Researcher: The target is thiamine-phosphate pyrophosphorylase from Alphaproteobacteria.

Target sequence: MKLDPFYLIVDNADWVERLVPLGIKLIQLRMKNKNIEIINHHIKRAKNICDKFGAQLVINDYWKIAIDEKCDFIHLGQEDLCNADIPAIRKNGIKFGLSTHDEHELDISMSVSPEYIALGPIYPTILKK

Starting minibinder: MTKEEFLERFINRAGQYADPEEPEPPAAVIIEVPAGDSDDPDEVEVSETLSVAVPLRPGMTRREIRERAERAAERFLRADREFEERRRRQ

Computed backbone of the complex, before any changes:
Amino acid sequence: MKLDPFYLIVDNADWVERLVPLGIKLIQLRMKNKNIEIINHHIKRAKNICDKFGAQLVINDYWKIAIDEKCDFIHLGQEDLCNADIPAIRKNGIKFGLSTHDEHELDISMSVSPEYIALGPIYPTILKK
Amino acid sequence: MTKEEFLERFINRAGQYADPEEPEPPAAVIIEVPAGDSDDPDEVEVSETLSVAVPLRPGMTRREIRERAERAAERFLRADREFEERRRRQ
Repeated sequence: MKLDPFYLIVDNADWVERLVPLGIKLIQLRMKNKNIEIINHHIKRAKNICDKFGAQLVINDYWKIAIDEKCDFIHLGQEDLCNADIPAIRKNGIKFGLSTHDEHELDISMSVSPEYIALGPIYPTILKK
Repeated sequence: MTKEEFLERFINRAGQYADPEEPEPPAAVIIEVPAGDSDDPDEVEVSETLSVAVPLRPGMTRREIRERAERAAERFLRADREFEERRRRQ
């Protein structure tokens, strides 16, 4: 993974389309509580704009859609990891990162050899004040 | 915050989080835009919590991962305090 100092997480493709042209290089689409057809539509839109500008798109959770849409990077939580077909993900050339919240999850995540390990939350942000 | 403030804080200032002795960032700082902010194209809200993503390399230990996360967070907080101080003086 080529590291950018900022890794943005947004919950819809509208934000991806608004922010990626402005210079965002690393962005995760994380959608919850939507039907699968809506999520698929947002993933298609996000992939198109990220491909156009050379930004790295990361799909949260939906690894089957990532395979179908030929996305190359996903993010999984610990529960997502338990349910994911890791061999299928790797066979399709898809890289992944993992969330960790404690030492046990860190050990599990290190054993799977993801591209990155996410730790958090660490600090309260001061951006609203 | 406005889109312009967001750009200044995170996109146009990425080099300000650099360290001459360690020019590549030790980790990526995760910035989350909470659900429900998509309807205002000129405003960006960001989460009050901070997380980091540490690229994993063969042979990294738990300690090394944590140290990289801490360095990235410390750089971010220092630069963010300086940004806030300049903004308040305007």

Modeller: All structures and binding effects here are computed rather than measured, and they may be mistaken.

Researcher: Is P25->K + D37->Y + E74->Q + E84->Y likely to hurt the interaction with the target?

Modeller: Yes, it likely hurts a great deal. The binder's loop residues P25 and D37 lose their hold on target P5 and W15, and none of the new side chains finds a steady partner. The binder shifts, and its E32 loses a salt bridge to target R30. No single swap can be blamed.

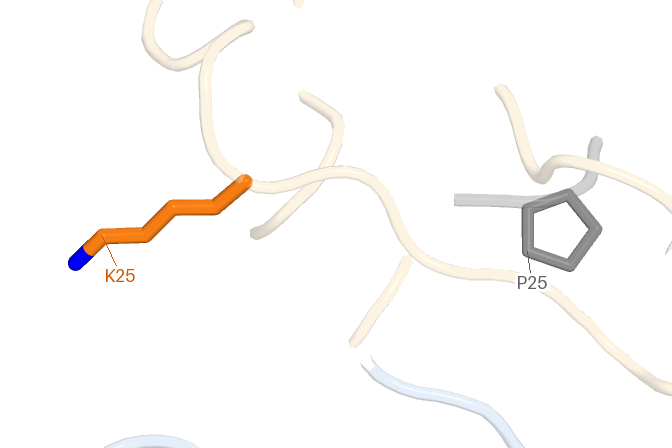
P25->K, with the old binder laid onto the new pose, the old side chain gray and the new one orange; no target residue, otherwise blue, is near enough to draw. In every panel, a dashed line is a polar contact in that particular model; a bond that most other predictions lack is treated as absent in the text.

Researcher: Tell me if F6->D + A27->L + A53->Q + D80->E compromises binding.

Modeller: Yes, predicted binding is severely compromised. In the starting design, binder F6 rests against target L8 and L19, A53 against target Y7 and Y116, and D80 against target I126. This candidate has no reliable placement, so its contacts are unknown. A charged aspartate between leucines is one plausible cost.

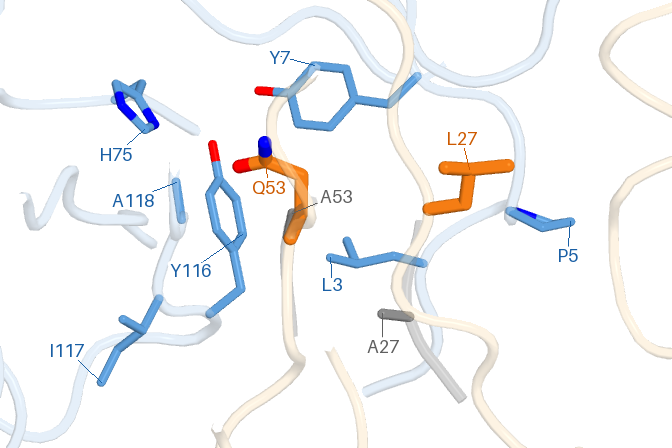
A53->Q and A27->L, with target residues including P5, Y7 and Y116.

Researcher: What is the expected outcome of M1->Q + A27->K + I65->T + E84->S?

Modeller: Binding is likely much impaired relative to the starting design. Binder I65, in the second helix, lies against target M110 and L119, which the smaller, polar threonine only grazes. Binder position 1 also lets go of target L127, and the binder moves. Thinner hydrophobic contact may contribute, though the swaps aren't separated.

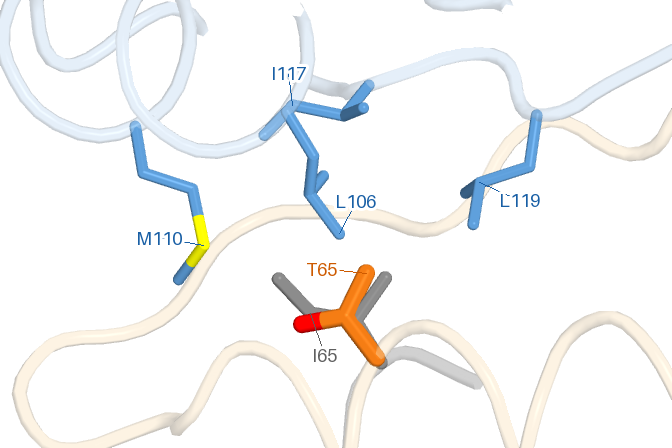
I65->T beside target L106, M110, I117 and L119.

Researcher: Does the A53->G candidate bind more tightly or more loosely than the best design so far?

Modeller: More loosely, by prediction. In the binder's second strand, the methyl group of A53 nestles against target Y7 and Y116. Glycine gives that up, making a backbone hydrogen bond to Y7 in a shifted arrangement. The lost packing and a floppier strand probably outweigh that bond.

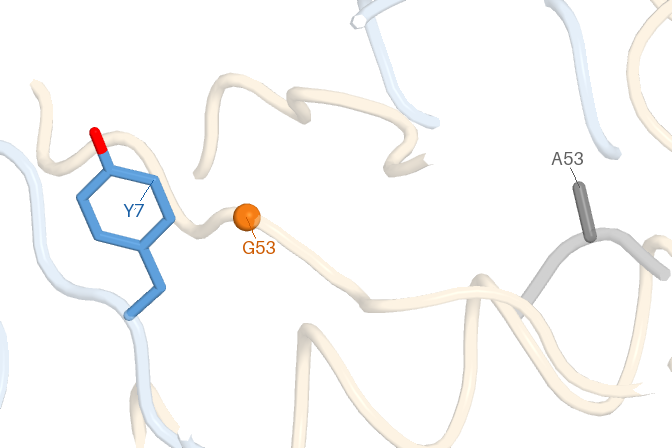
A53->G near target Y7, with the old binder laid onto the new pose.

Researcher: Would R9->M harm the interaction?

Modeller: Yes, it likely would. R9, in the binder's first helix, leans on target L127. Methionine might seem a natural partner for leucine, but the binder repositions and M9 makes no lasting contact. Arginine's reach or polar tip may matter beside this target loop.

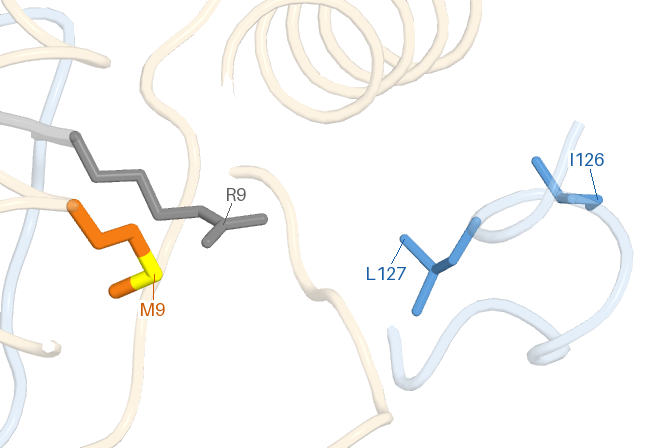
R9->M with target I126 and L127.

Researcher: Does I11->V + E48->P + R62->H + E70->D compromise binding?

Modeller: Yes, it is predicted to, and the binder docks differently. Binder position 11 leaves target L22, G23 and I24. Binder E48 had a backbone hydrogen bond to target T125, whereas P48 lands by target L8 and W15. Binder R62's salt bridges to target E103 and D107 give way to a histidine hydrogen bond with target Y123. So much moves that the cause is unclear.

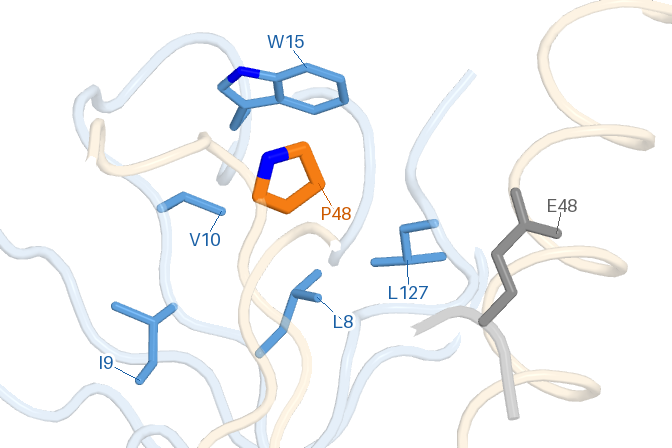
E48->P with target L8, W15 and their neighbours, the old binder laid onto the new pose.

Researcher: How is A14->S + A28->K + R62->E + F76->L expected to compare with the best design so far?

Modeller: It is likely far weaker. Glutamate at binder position 62 puts a negative charge beside target E103 and D107, where arginine formed salt bridges. Repulsion is a reasonable suspect, though the swap isn't isolated. In the shifted complex, binder S14 gains contact with target F6, while K28 and L76 add little.

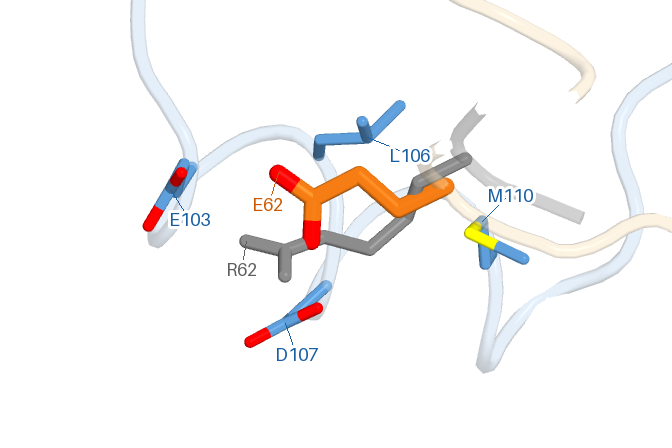
R62->E facing target E103, L106, D107 and M110.

Researcher: Is binding tighter or looser with F10->L?

Modeller: Neither; it is modelled as about the same. In the binder's first helix, F10 touches target F6 and L127. After a shift, leucine keeps F6 and trades L127 for target L8 and L19, suggesting that either hydrophobic side chain can serve. The starting design remains the reference.

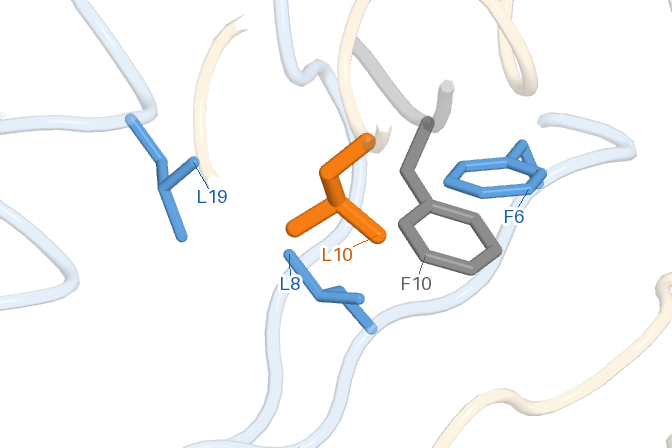
F10->L among target F6, L8 and L19, with the old binder laid onto the new pose.

Researcher: Is I30->F likely to hurt?

Modeller: Yes, it likely weakens the interaction. I30, in the binder's first strand, sits against target Y7 and I9. Phenylalanine keeps those and reaches further, to target H75, Y116, A118 and P121, with new backbone bonds to target L119 and I122. The binder is displaced, though, so the ring may be too bulky for the original fit. More contact need not mean a better design.

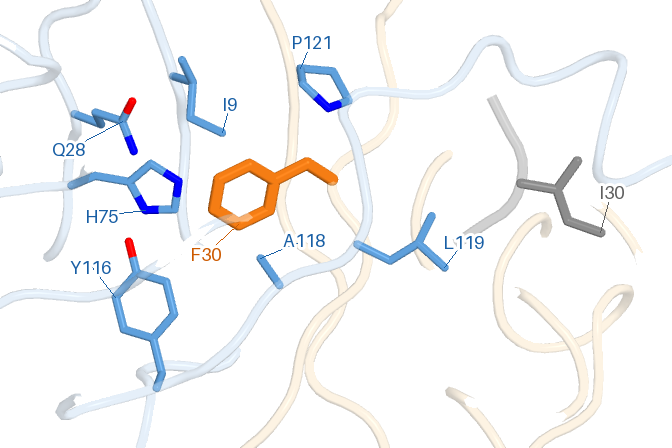
I30->F with target residues including I9, H75, Y116 and A118, the old binder laid onto the new pose.

Researcher: Tell me whether I65->L compromises binding.

Modeller: It doesn't; it is predicted to strengthen it. Leucine keeps target M110 and exchanges target L119 for I117. The binder resettles, bringing its F6, P26 and A28 against target F6, P5 and Y7, respectively. Leucine is as hydrophobic as isoleucine and favors helices more, which may suit this spot. This becomes the best design so far.

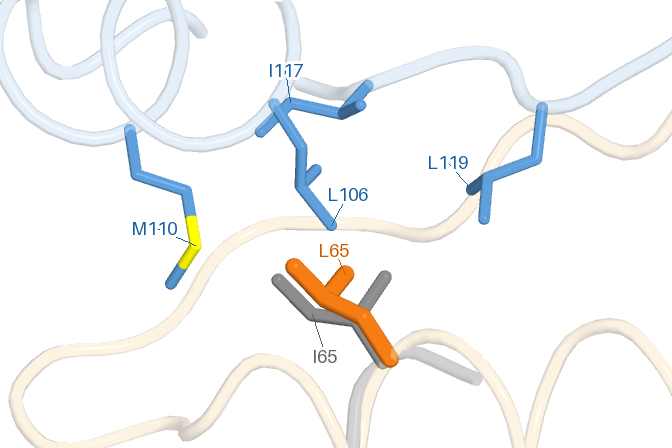
I65->L beside target L106, M110, I117 and L119.

Researcher: What should we expect from I31->V on that design?

Modeller: Likely impaired binding. Binder I31 touches target F6 and pairs its backbone with target Y7 and I9. With valine, the binder shifts and this position lies by target P124 and L127 instead, while binder L65 loses target M110. The lost strand pairing may be the cost, though it is unclear why so small a swap would undo it.

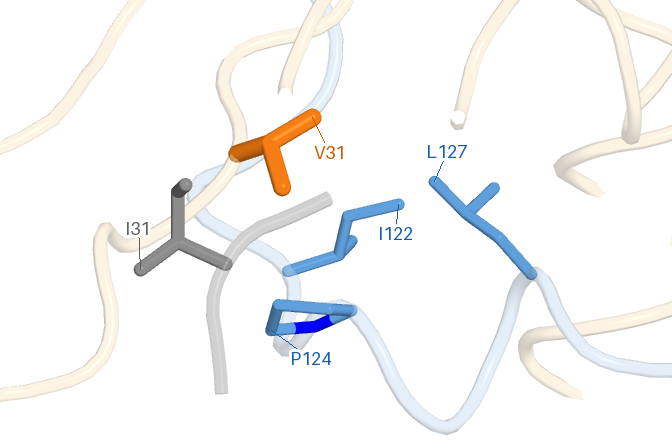
I31->V with target I122, P124 and L127, the old binder laid onto the new pose.

Researcher: Does P25->M + V33->L + G36->H + A53->Y bind more tightly or more loosely?

Modeller: Far more loosely, according to the prediction. Binder Y53 keeps target Y7 and Y116, adds L3, L26 and A118, and hydrogen-bonds to the target's D4 backbone. Binder L33 adds target L8. However, binder M25 and H36 find no stable partner, and binder I11 and A28 lose target L22 and Y7. Crowding is possible, but the contacts don't account for so large a drop.

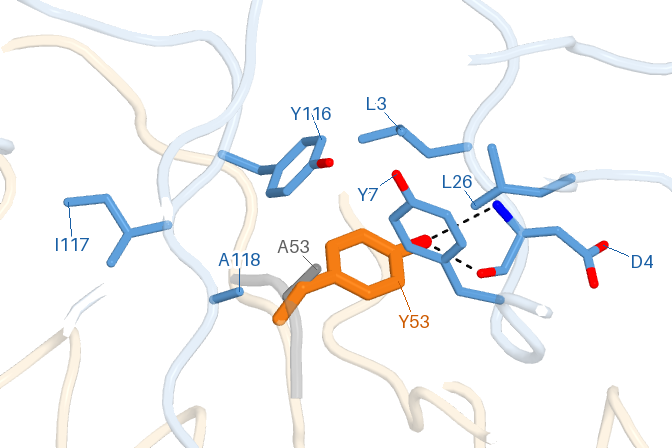
A53->Y among target residues including L3, D4, Y7, L26 and Y116.

Researcher: Is P25->F alone likely to damage the interaction?

Modeller: Yes, likely by a wide margin. Binder P25 only brushes the target's N-terminus, and phenylalanine makes no steady contact. Yet the binder moves, its F6 and F10 both leave target F6, and its F6 also loses target L19. Proline's rigidity may shape the loop that positions the first helix, which would also fit the lysine and methionine candidates.

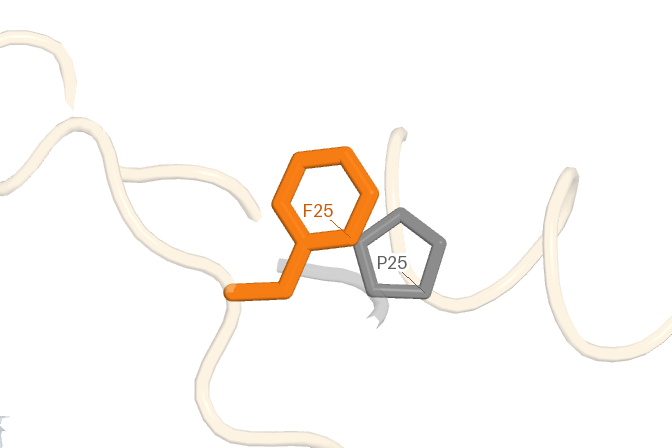
P25->F, with the old binder laid onto the new pose and no target residue near enough to draw.

Researcher: Does A28->E + V44->T + P55->L + R66->W compromise binding?

Modeller: Yes, heavily, in the prediction. Binder A28 fits against target L3, P5 and Y7, whereas glutamate just skims Y7. Binder T44 loses valine's contact with target W15, and W66 trades a salt bridge with target E103 for contact with target I126. Binder L55 keeps target L3, but the first helix loses contacts as the binder shifts. Any of these losses could matter.

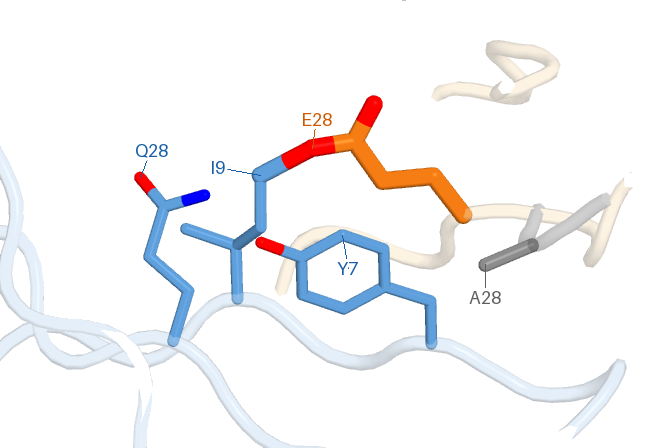
A28->E near target Y7, I9 and Q28, with the old binder laid onto the new pose.

Researcher: What is the expected outcome of L7->Q + I31->V + P34->V + E48->G?

Modeller: Binding is likely improved relative to the best design so far. Binder Q7 retains leucine's contact with target L22 and adds a hydrogen bond to its backbone. Binder V31 this time keeps target F6 and the pairing with Y7 and I9, and binder V33 gains target L8. Binder V34 and G48 make little or no contact. The new bond may help, but credit belongs to the set, especially since I31->V alone fares worse. All these swaps carry forward.

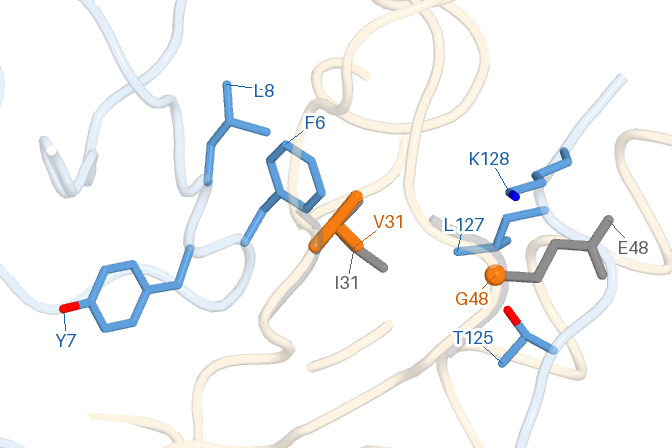
I31->V and E48->G, with target F6, Y7, L8, T125, L127 and K128.

Researcher: Does V29->A make binding tighter or looser?

Modeller: Neither; predicted binding is about equal. Position 29, in the binder's first strand, hydrogen-bonds to target P5 and Y7 through its backbone, which alanine does too. That probably explains the tolerance. Elsewhere, small gains and losses appear to balance, and the swap isn't kept.

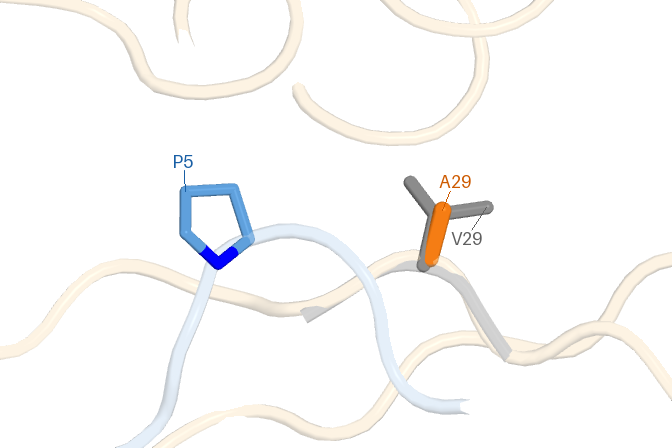
V29->A beside target P5.

Researcher: Which design is best overall?

Modeller: The one carrying I65->L and L7->Q + I31->V + P34->V + E48->G. It is predicted to bind far better than the start, with a confidently modelled interface.

Final sequence: MTKEEFQERFINRAGQYADPEEPEPPAAVIVEVVAGDSDDPDEVEVSGTLSVAVPLRPGMTRRELRERAERAAERFLRADREFEERRRRQ

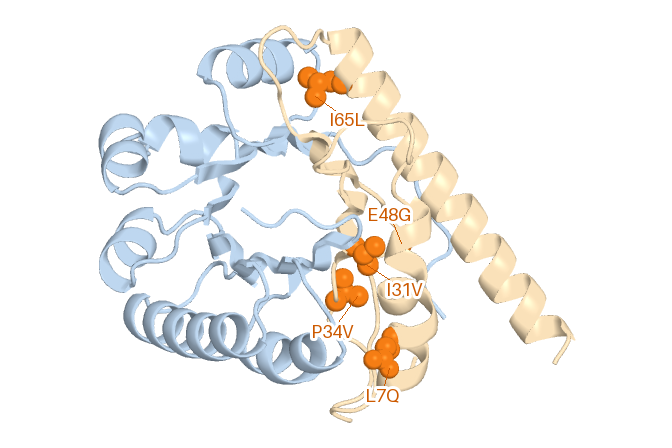
The whole final complex, with the target pale blue, the binder pale orange and the changed side chains as orange spheres.

Researcher: What does this target want from a binder?

Modeller: The predictions favor backbone pairing along two stretches: binder 29 to 33 with target P5, Y7 and I9, and binder 50 to 56 with target I122, L119, I117 and E115. Beside target Y7, they favor moderate or small nonpolar side chains: isoleucine over phenylalanine at binder 30, and alanine over glycine at 53.

In the binder's first helix, they favor hydrophobic residues at 6, 10 and 11 against target F6, L8, L19 and L22, with arginine at 9 and, within its set of swaps, glutamine at 7 reaching the target backbone. In the second helix, they favor leucine at 65 against target M110, and arginines at 62 and 66 facing the acidic patch of target E103 and D107.

They argue against replacing binder P25, despite its slight contact, and against adding bulk just to gain contacts. Less certainly, since those swaps come in groups, they disfavor negative charge at binder 6, 28 or 62 and a small polar residue at 65.